Designing an antibody Fv against a DUF1653 domain

A surface that mixes lysine, arginine and acidic side chains with valines, aromatic rings and exposed backbone poses a chemical problem: a binder must cover nonpolar patches while compensating the polar groups it strips of water. Our site is such a surface, formed by strands and loops of a DUF1653 domain-containing protein from the Terrabacteria group.

Target sequence: MREIEENKTYRHFKGNVYKVLFIGNDSEKTDENGNPVKVVIYKSNHDGKIWVRPYDNFISKVDKEKYPSAEQEYRFEMVD

Starting Fv: VH: QVQLQESGPGLVAPSQSLSITCTVSGFSLTDWSVNWVRQPPGKGLEWLGMIDADGRTNYNSALKSRLSISKDNSKSQVFLKMNSLHTDDTARYYCARDWSASLNYWGQGTTVTVSS VL: DIVLTQSPASLSASVGETVTITCRASGNIEKFLAWYQQKQGKSPQLLVYYTSKLADGVPSRFSGSGSGTQYSLKINSLQPDDFGSYYCQHLYLGATFGGGTKLEIK

Predicted starting complex, target first:
């Protein structure tokens, strides 16, 4: 399992860079084990907008069938 | 193979409008951002603006009132329009793919001369 | 707006020498700095991104460094193919280029 570090810069497979601000917990969703769903809160370099997505999605691989021209293996890769 | 190619009018009269097309291949405009940069003869590089995968734009603040960037995803084309041309808008105009807070692929550029 | 000041504006050097080009930012750019090479009559080409990461195919004799407001590009053991112009660039909510450095053969 990859670990995501707060305050580090990650490149999304579509080329945009983001700074991970926080790792948090979803207050209303739990996983199959009853643990809160972890989330990544991150900020866009392009427009400064703050986004959130599930941790497991953040660390996942690119779906190469959906994105056959993707140039990296993971959806987000650390640049730092 | 990622490629970008600019196509423009060559010569344009002052006060008219400039339209340049960037045709891309090897990547999808639904997934990638494209930037426009110009270079006057013998001078440095000047960023003009960008359009992201979702169609949102950002412009050089000094030129914003005269610039418009749009795209057609299905044709793999990005468009630059600049109004109210002056002779100091004479430059080579480039499009480039945005990647990792940098511009990793560039077109060969197209020269636009603004002259009466 | 961030202003990037490159120095020197021009530089003469011989094949085999080591040179350093600097780029100073008017404010902290948090390592979001890239370097480009442009040969006469050609498009710019990415050399370095995020201060120190080499773009694909760039020889290891190129290296970038810096933090905060001070950044540099070092070219070890200059080759004939290295002569041309060099630009630094910062990208955050838009892009800004340095004024360029022309590297000429002595």
């Amino acid at each position: 399992m990859r670990e995501i570090e707060e305050n580090k810069t990650y490149r999304h497979f579509k080329g945009n860079v983001y700074k991970v601000l926080f790792i948090g917990n979803d207050s209303e969703k739990t996983d199959e084990n009853g643990n809160p769903v972890k989330v990544v809160i991150y900020k866009s370099n392009h427009d400064g907008k703050i986004w959130v997505r599930p941790y497991d999605n953040f660390i996942s691989k690119v779906d190469k069938e959906k994105y056959p021209s993707a140039e990296q293996e993971y959806r987000f890769e650390m640049v730092d | 193979q990622v490629q970008l190619q600019e196509s423009g009018p060559g010569l344009v009269a002052p006060s008219q409008s400039l339209s340049i097309t960037c045709t891309v291949s090897g990547f999808s405009l639904t997934d990638w951002s494209v930037n426009w940069v110009r270079q006057p003869p013998g001078k440095g590089l000047e960023w003009l603006g960008m359009i992201d995968a979702d169609g949102r734009t950002n412009y050089n603040s000094a030129l914003k009132s005269r610039l418009s960037i749009s795209k057609d995803n299905s044709k793999s084309q990005v468009f630059l329009k600049m109004n109210s041309l002056h002779t100091d808008d004479t430059a080579r105009y480039y499009c480039a793919r945005d990647w990792s807070a940098s511009l990793n692929y560039w077109g060969q550029g197209t020269t636009v001369t603004v002259s009466s | 707006d961030i202003v990037l000041t490159q120095s020197p504006a021009s530089l003469s050097a011989s094949v085999g020498e080591t040179v350093t080009i600097t780029c100073r930012a008017s404010g902290n750019i948090e390592k979001f700095l890239a370097w480009y090479q442009q040969k006469q009559g050609k498009s710019p080409q990415l050399l370095v991104y995020y201060t120190s990461k080499l773009a694909d195919g760039v020889p290891s004799r190129f290296s970038g460094s810096g933090s905060g407001t001070q950044y540099s590009l070092k070219i070890n053991s200059l080759q004939p193919d290295d002569f041309g112009s060099y630009y630094c660039q910062h990208l955050y909510l838009g892009a800004t280029f340095g004024g360029g450095t022309k590297l000429e053969i002595k």

All structures and outcomes here are predictions, and none rests on a measurement. Binder residues are marked VH or VL and numbered sequentially along each chain, not by an antibody scheme. Each mutant is built on and compared with the best design so far, called the reference.

1. VL E30→Q/Y92→M ranks far lower than the starting design, which remains the reference. In CDR-L1, glutamine only grazes target K19, as glutamate does, and in CDR-L3, methionine takes over from tyrosine against target N45. These contacts do not explain the drop. Losing a negative charge near a lysine may matter, as may exchanging a rigid ring for a flexible chain.

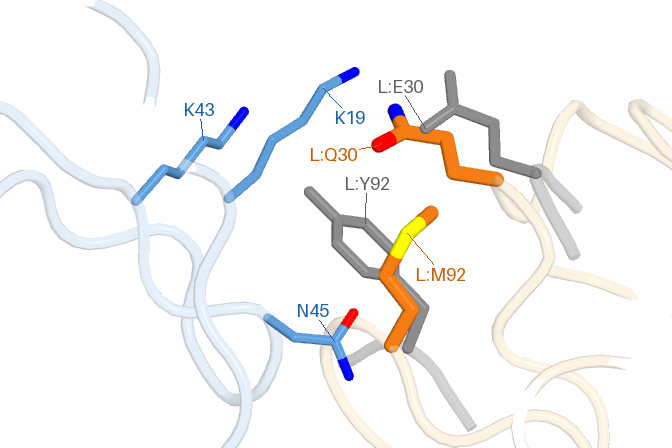
VL E30→Q/Y92→M, with old side chains in gray, new ones in orange, and target K19, K43 and N45 in blue. In every panel, a dashed line is a polar contact in that particular model; some don't hold up in repeat predictions, and the text doesn't count them.

2. VH S100→R is predicted to be severely damaging. This CDR-H3 serine hydrogen-bonds to target R11 and pairs its backbone with that of target G15. The mutant cannot be placed reliably on the target, so its contacts are unknown. A long cation plausibly suffers both crowding and repulsion beside target R11.

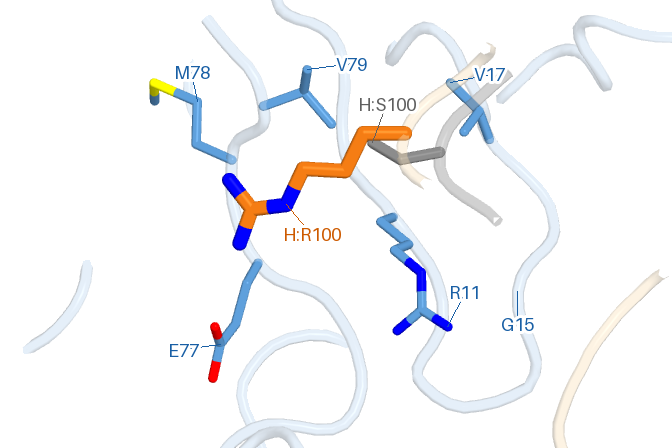
VH S100→R with target residues including R11, G15, V17 and V79.

3. VH G26→L/S33→R with VL Y50→V ranks far lower. In the reference, the CDR-H1 glycine brushes target S69 and the serine brushes target N16 and H46. The CDR-L2 tyrosine lies against target T9, V79 and D80, hydrogen-bonding to the last. No dependable binding geometry emerges for the mutant, and either added bulk in VH or the missing VL ring could be responsible.

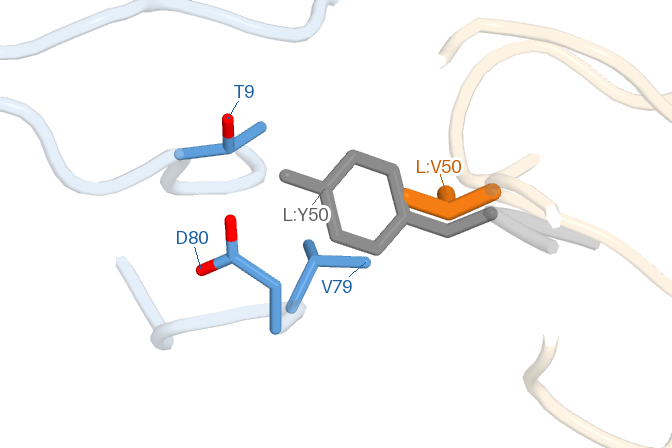
VL Y50→V beside target T9, V79 and D80.

4. VH D54→E/N58→Q with VL Y50→F ranks higher and becomes the reference. In CDR-H2, VH Q58 hydrogen-bonds to the backbone of target H46, which the shorter asparagine hardly reaches, while neither acid at VH 54 makes a lasting contact. VL F50 still covers target T9, V79 and D80 but gives up the hydrogen bond. Elsewhere, VL E30 gains a salt bridge to target K19. The new polar contacts may explain the gain, although no mutation can be credited alone.

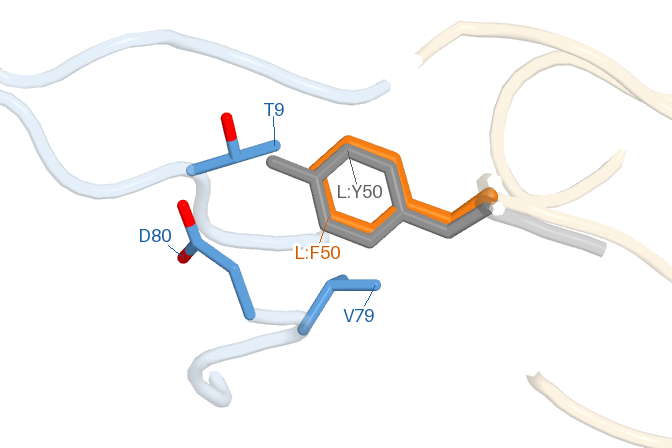
VL Y50→F beside target T9, V79 and D80.

5. VL F32→Y is predicted to stabilize the complex and is carried forward. Either ring at this CDR-L1 position rests against target T9, V17 and N45, and VL K53 now also packs against target V79. The added hydroxyl shows no hydrogen bond to the target, so the cause is uncertain. It may suit the polar rim of this patch or subtly shift the neighboring loops.

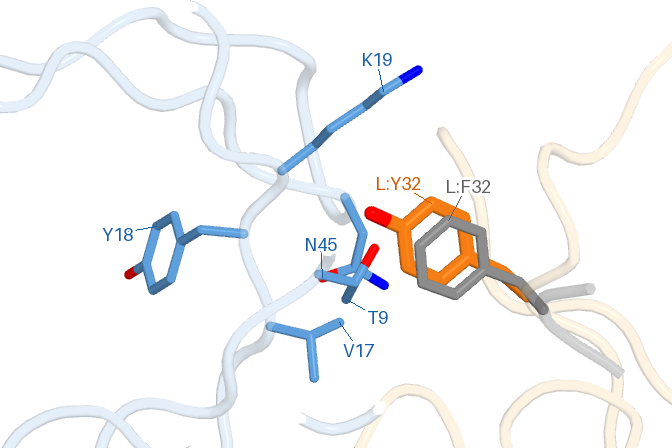
VL F32→Y with target T9, V17, Y18, K19 and N45.

6. With VH D31→L, the design ranks lower. The CDR-H1 aspartate both touches target K14 and forms a salt bridge with it. Leucine contacts target K14 and Y67 but cannot pair with a charge. Nonpolar contact apparently does not make up for leaving the lysine without an acidic partner.

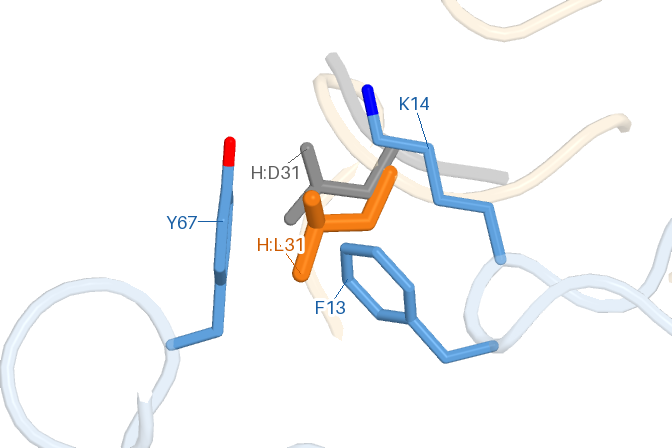
VH D31→L near target F13, K14 and Y67.

7. VH D31→T/D98→E is predicted to be advantageous, and both mutations enter the reference. Threonine sits against target F13 and K14, and although the aspartate's salt bridge is gone, VH E54 now pairs with that lysine. In CDR-H3, the longer VH E98 keeps the hydrogen bond to target H46 and adds packing against it. A close approach between the like charges of VH R56 and target K49 also disappears. The mutations are not separated, but comparison with mutant 6 suggests that an acid can be spared when another takes over its role.

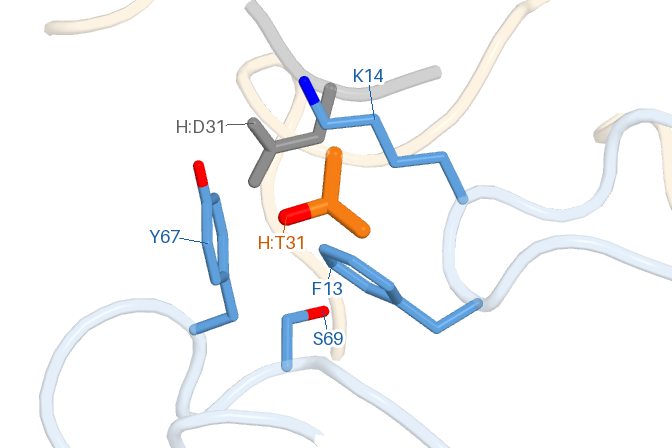
VH D31→T near target F13, K14, Y67 and S69.

8. VL L91→I is predicted to be tolerated, with no clear gain, so leucine stays. Both residues hydrogen-bond to target N45 through the CDR-L3 backbone, a contact that need not depend on how the side chain branches.

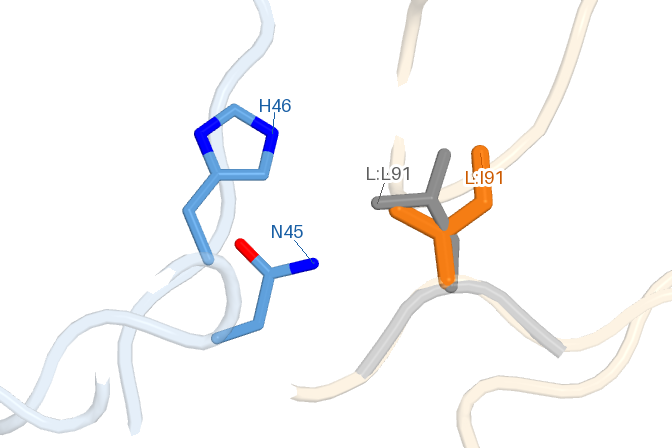
VL L91→I beside target N45 and H46.

9. VH W99→M ranks about level with the reference and is not adopted. At this CDR-H3 position, methionine lies against target R11 just as tryptophan does. Aromatic rings often stack on arginine, but a flexible nonpolar chain seems to serve here too.

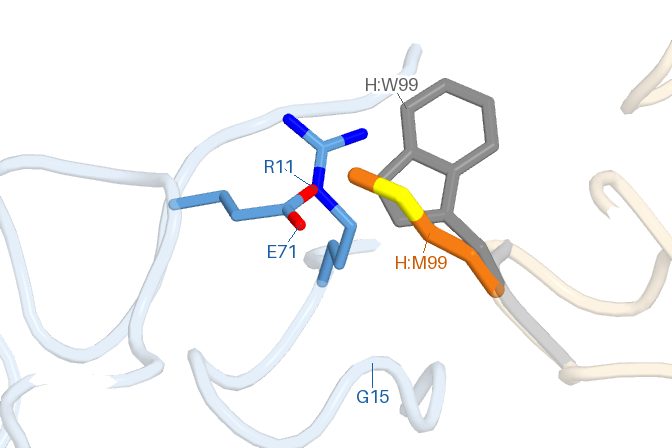
VH W99→M with target R11, G15 and E71.

10. VH S28→F/E98→Q is predicted to destabilize the complex. In CDR-H1, phenylalanine retains the backbone hydrogen bond to target S69 and adds packing with target P68 and S69. VH Q98, however, leaves target H46 and bonds to target N16. VH Q58 also loses its bond to target H46, VL Y92 its bond to target K43, and VH W32 its contact with target G15. Disruption around the histidine is a plausible cause, though neither mutation is tested alone.

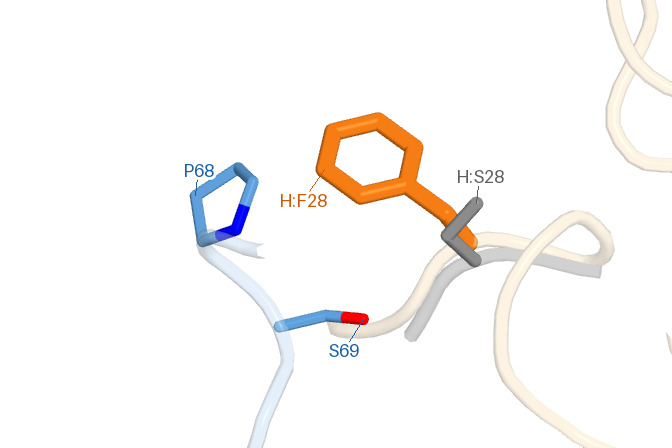
VH S28→F beside target P68 and S69.

11. VH S28→G leaves the ranking essentially unchanged, and the reference keeps serine. The hydrogen bond to target S69 comes from the binder's main chain and survives removal of the side chain, which therefore seems to contribute little.

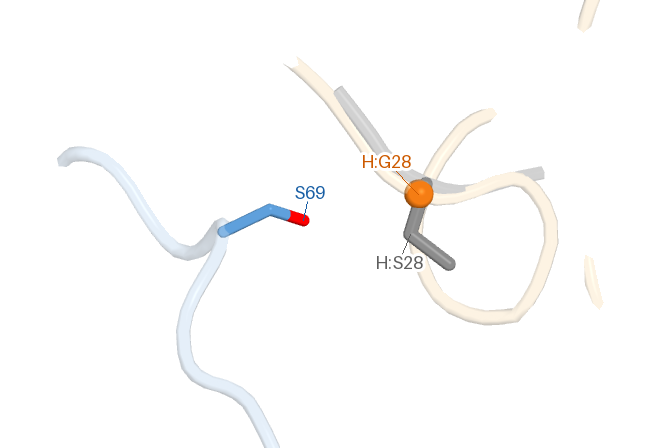
VH S28→G beside target S69.

12. VH T31→Y with VL Y32→Q is predicted to be strongly damaging. VH Y31 touches target K14 and Y67, whereas threonine touches target F13 and K14. VL Q32 stays against target N45 and hydrogen-bonds to it, but no longer covers target T9 and V17. Other contacts shift: VH S33 gains a bond to target N16, for example, while VH W32 parts from target G15 and VL K53 from target D80. Uncovering the strand surface probably costs something, but the bulk at VH 31 may share the blame.

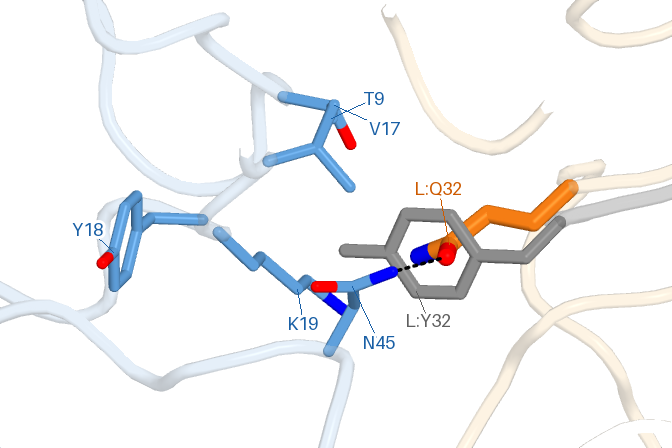
VL Y32→Q with target T9, V17, Y18, K19 and N45.

13. Combining VH T31→Y with VL Y32→F/F50→Y gives a mutant that ranks far lower. VH Y31 keeps threonine's partners and extends to target Y67 and S69. Both VL rings retain their packing, and VL Y50 hydrogen-bonds to target T9 and D80. Yet VH W32 loses its hold on target K14 and G15, as does VL K53 on target D80. The large residue at VH 31 may displace its neighbor, but the VL mutations also undo changes from mutants 4 and 5, so the cause remains open.

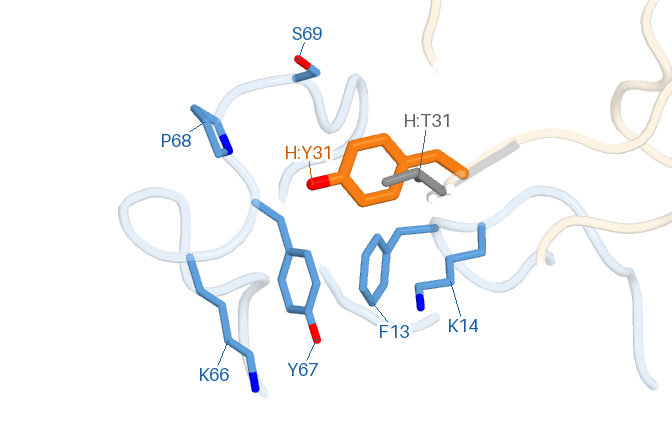
VH T31→Y among target F13, K14, K66, Y67, P68 and S69.

14. VH S100→G with VL L91→A is predicted to destabilize the complex greatly. Their respective backbone bonds to target G15 and N45 persist, but the serine's bond to target R11 is lost. Packing also lapses between VH W32 and target K14 and G15, and between VH E98 and target H46. Glycine may loosen CDR-H3 as well as removing a hydroxyl, though a cost from the small alanine cannot be excluded.

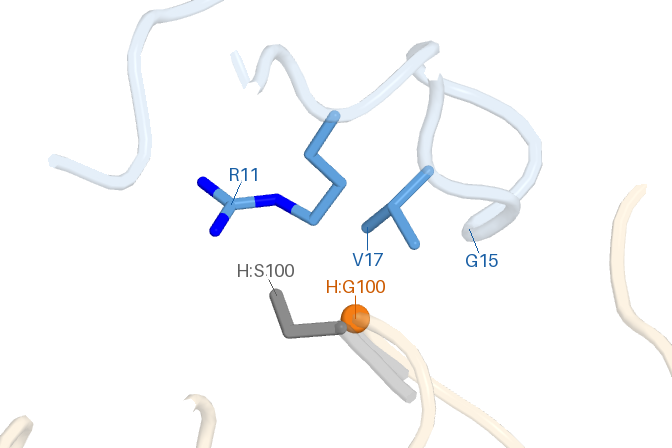
VH S100→G with target R11, G15 and V17.

15. VL L91→Y is predicted to be tolerated without improving on the reference, which stands. Tyrosine preserves the backbone bond to target N45 and additionally leans on target H46. An extra contact need not bring a net benefit.

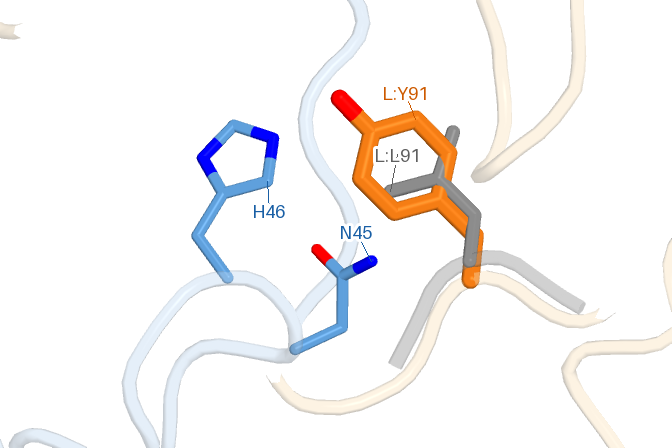
VL L91→Y beside target N45 and H46.

16. VH S100→M ranks far lower. Methionine maintains the backbone pairing with target G15 and packs against target R11, V17 and V79, but the hydrogen bond to the arginine disappears, along with packing between VL K53 and target D80. Together with mutants 2 and 14, this suggests that the position calls for a small hydrogen-bonding side chain.

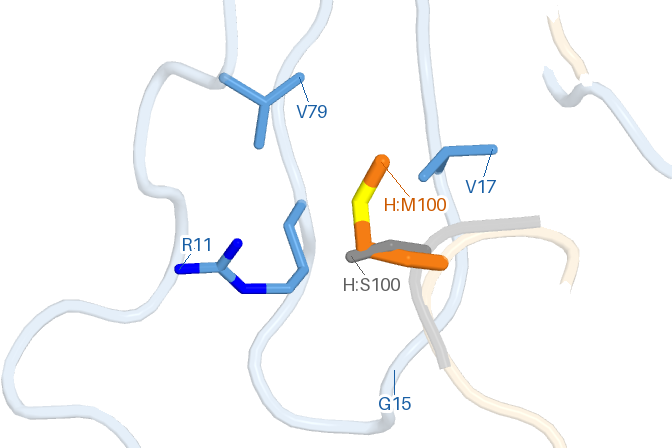
VH S100→M with target R11, G15, V17 and V79.

The best design overall is mutant 7, which ranks far higher than the start and has a confidently predicted interface. It carries VH D31→T/D54→E/N58→Q/D98→E and VL F32→Y/Y50→F.

Final Fv: VH: QVQLQESGPGLVAPSQSLSITCTVSGFSLTTWSVNWVRQPPGKGLEWLGMIDAEGRTQYNSALKSRLSISKDNSKSQVFLKMNSLHTDDTARYYCAREWSASLNYWGQGTTVTVSS VL: DIVLTQSPASLSASVGETVTITCRASGNIEKYLAWYQQKQGKSPQLLVYFTSKLADGVPSRFSGSGSGTQYSLKINSLQPDDFGSYYCQHLYLGATFGGGTKLEIK

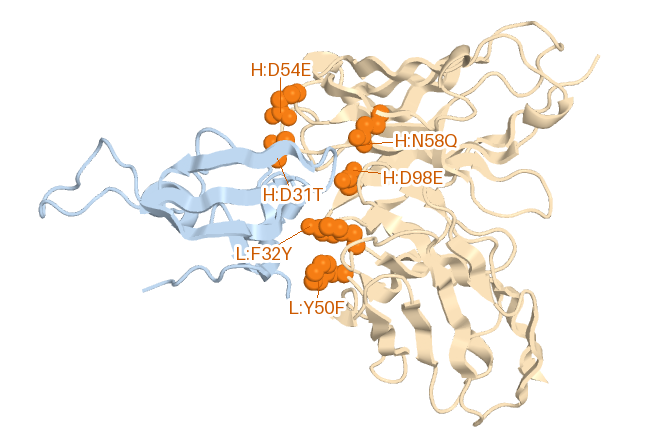
The whole final complex, with the target in pale blue, the binder in pale orange and side chains that differ from the start as orange spheres.

What, then, does this target want? In CDR-H3, the predictions favor serine at VH 100, bonded to target R11 and G15. They favor aromatic cover over target T9, V17 and V79, with tyrosine at VL 32 and, on evidence from combined mutations, phenylalanine at VL 50. Combined mutations also support VH E98 and Q58 as long polar partners for target H46, and a compact threonine at VH 31 with VH E54 pairing with target K14.

The favored interface also sets VH W32 against target K14, G15 and E71, and VL Y92 against target N45. It pairs VH R97 with target E71 and VL E30 with target K19. None of these four binder residues is tested alone. There is more freedom at VH 28 and VL 91, which bond through their backbones, and at VH 99, where methionine is tolerated.

The predictions argue against enlarging or removing the VH 100 side chain, placing bulky residues at VH 31, and combinations that neutralize VH E98 or VL E30 or strip the rings from VL 32, 50 or 92. Added packing is not favored where it comes at the price of a well-placed polar partner.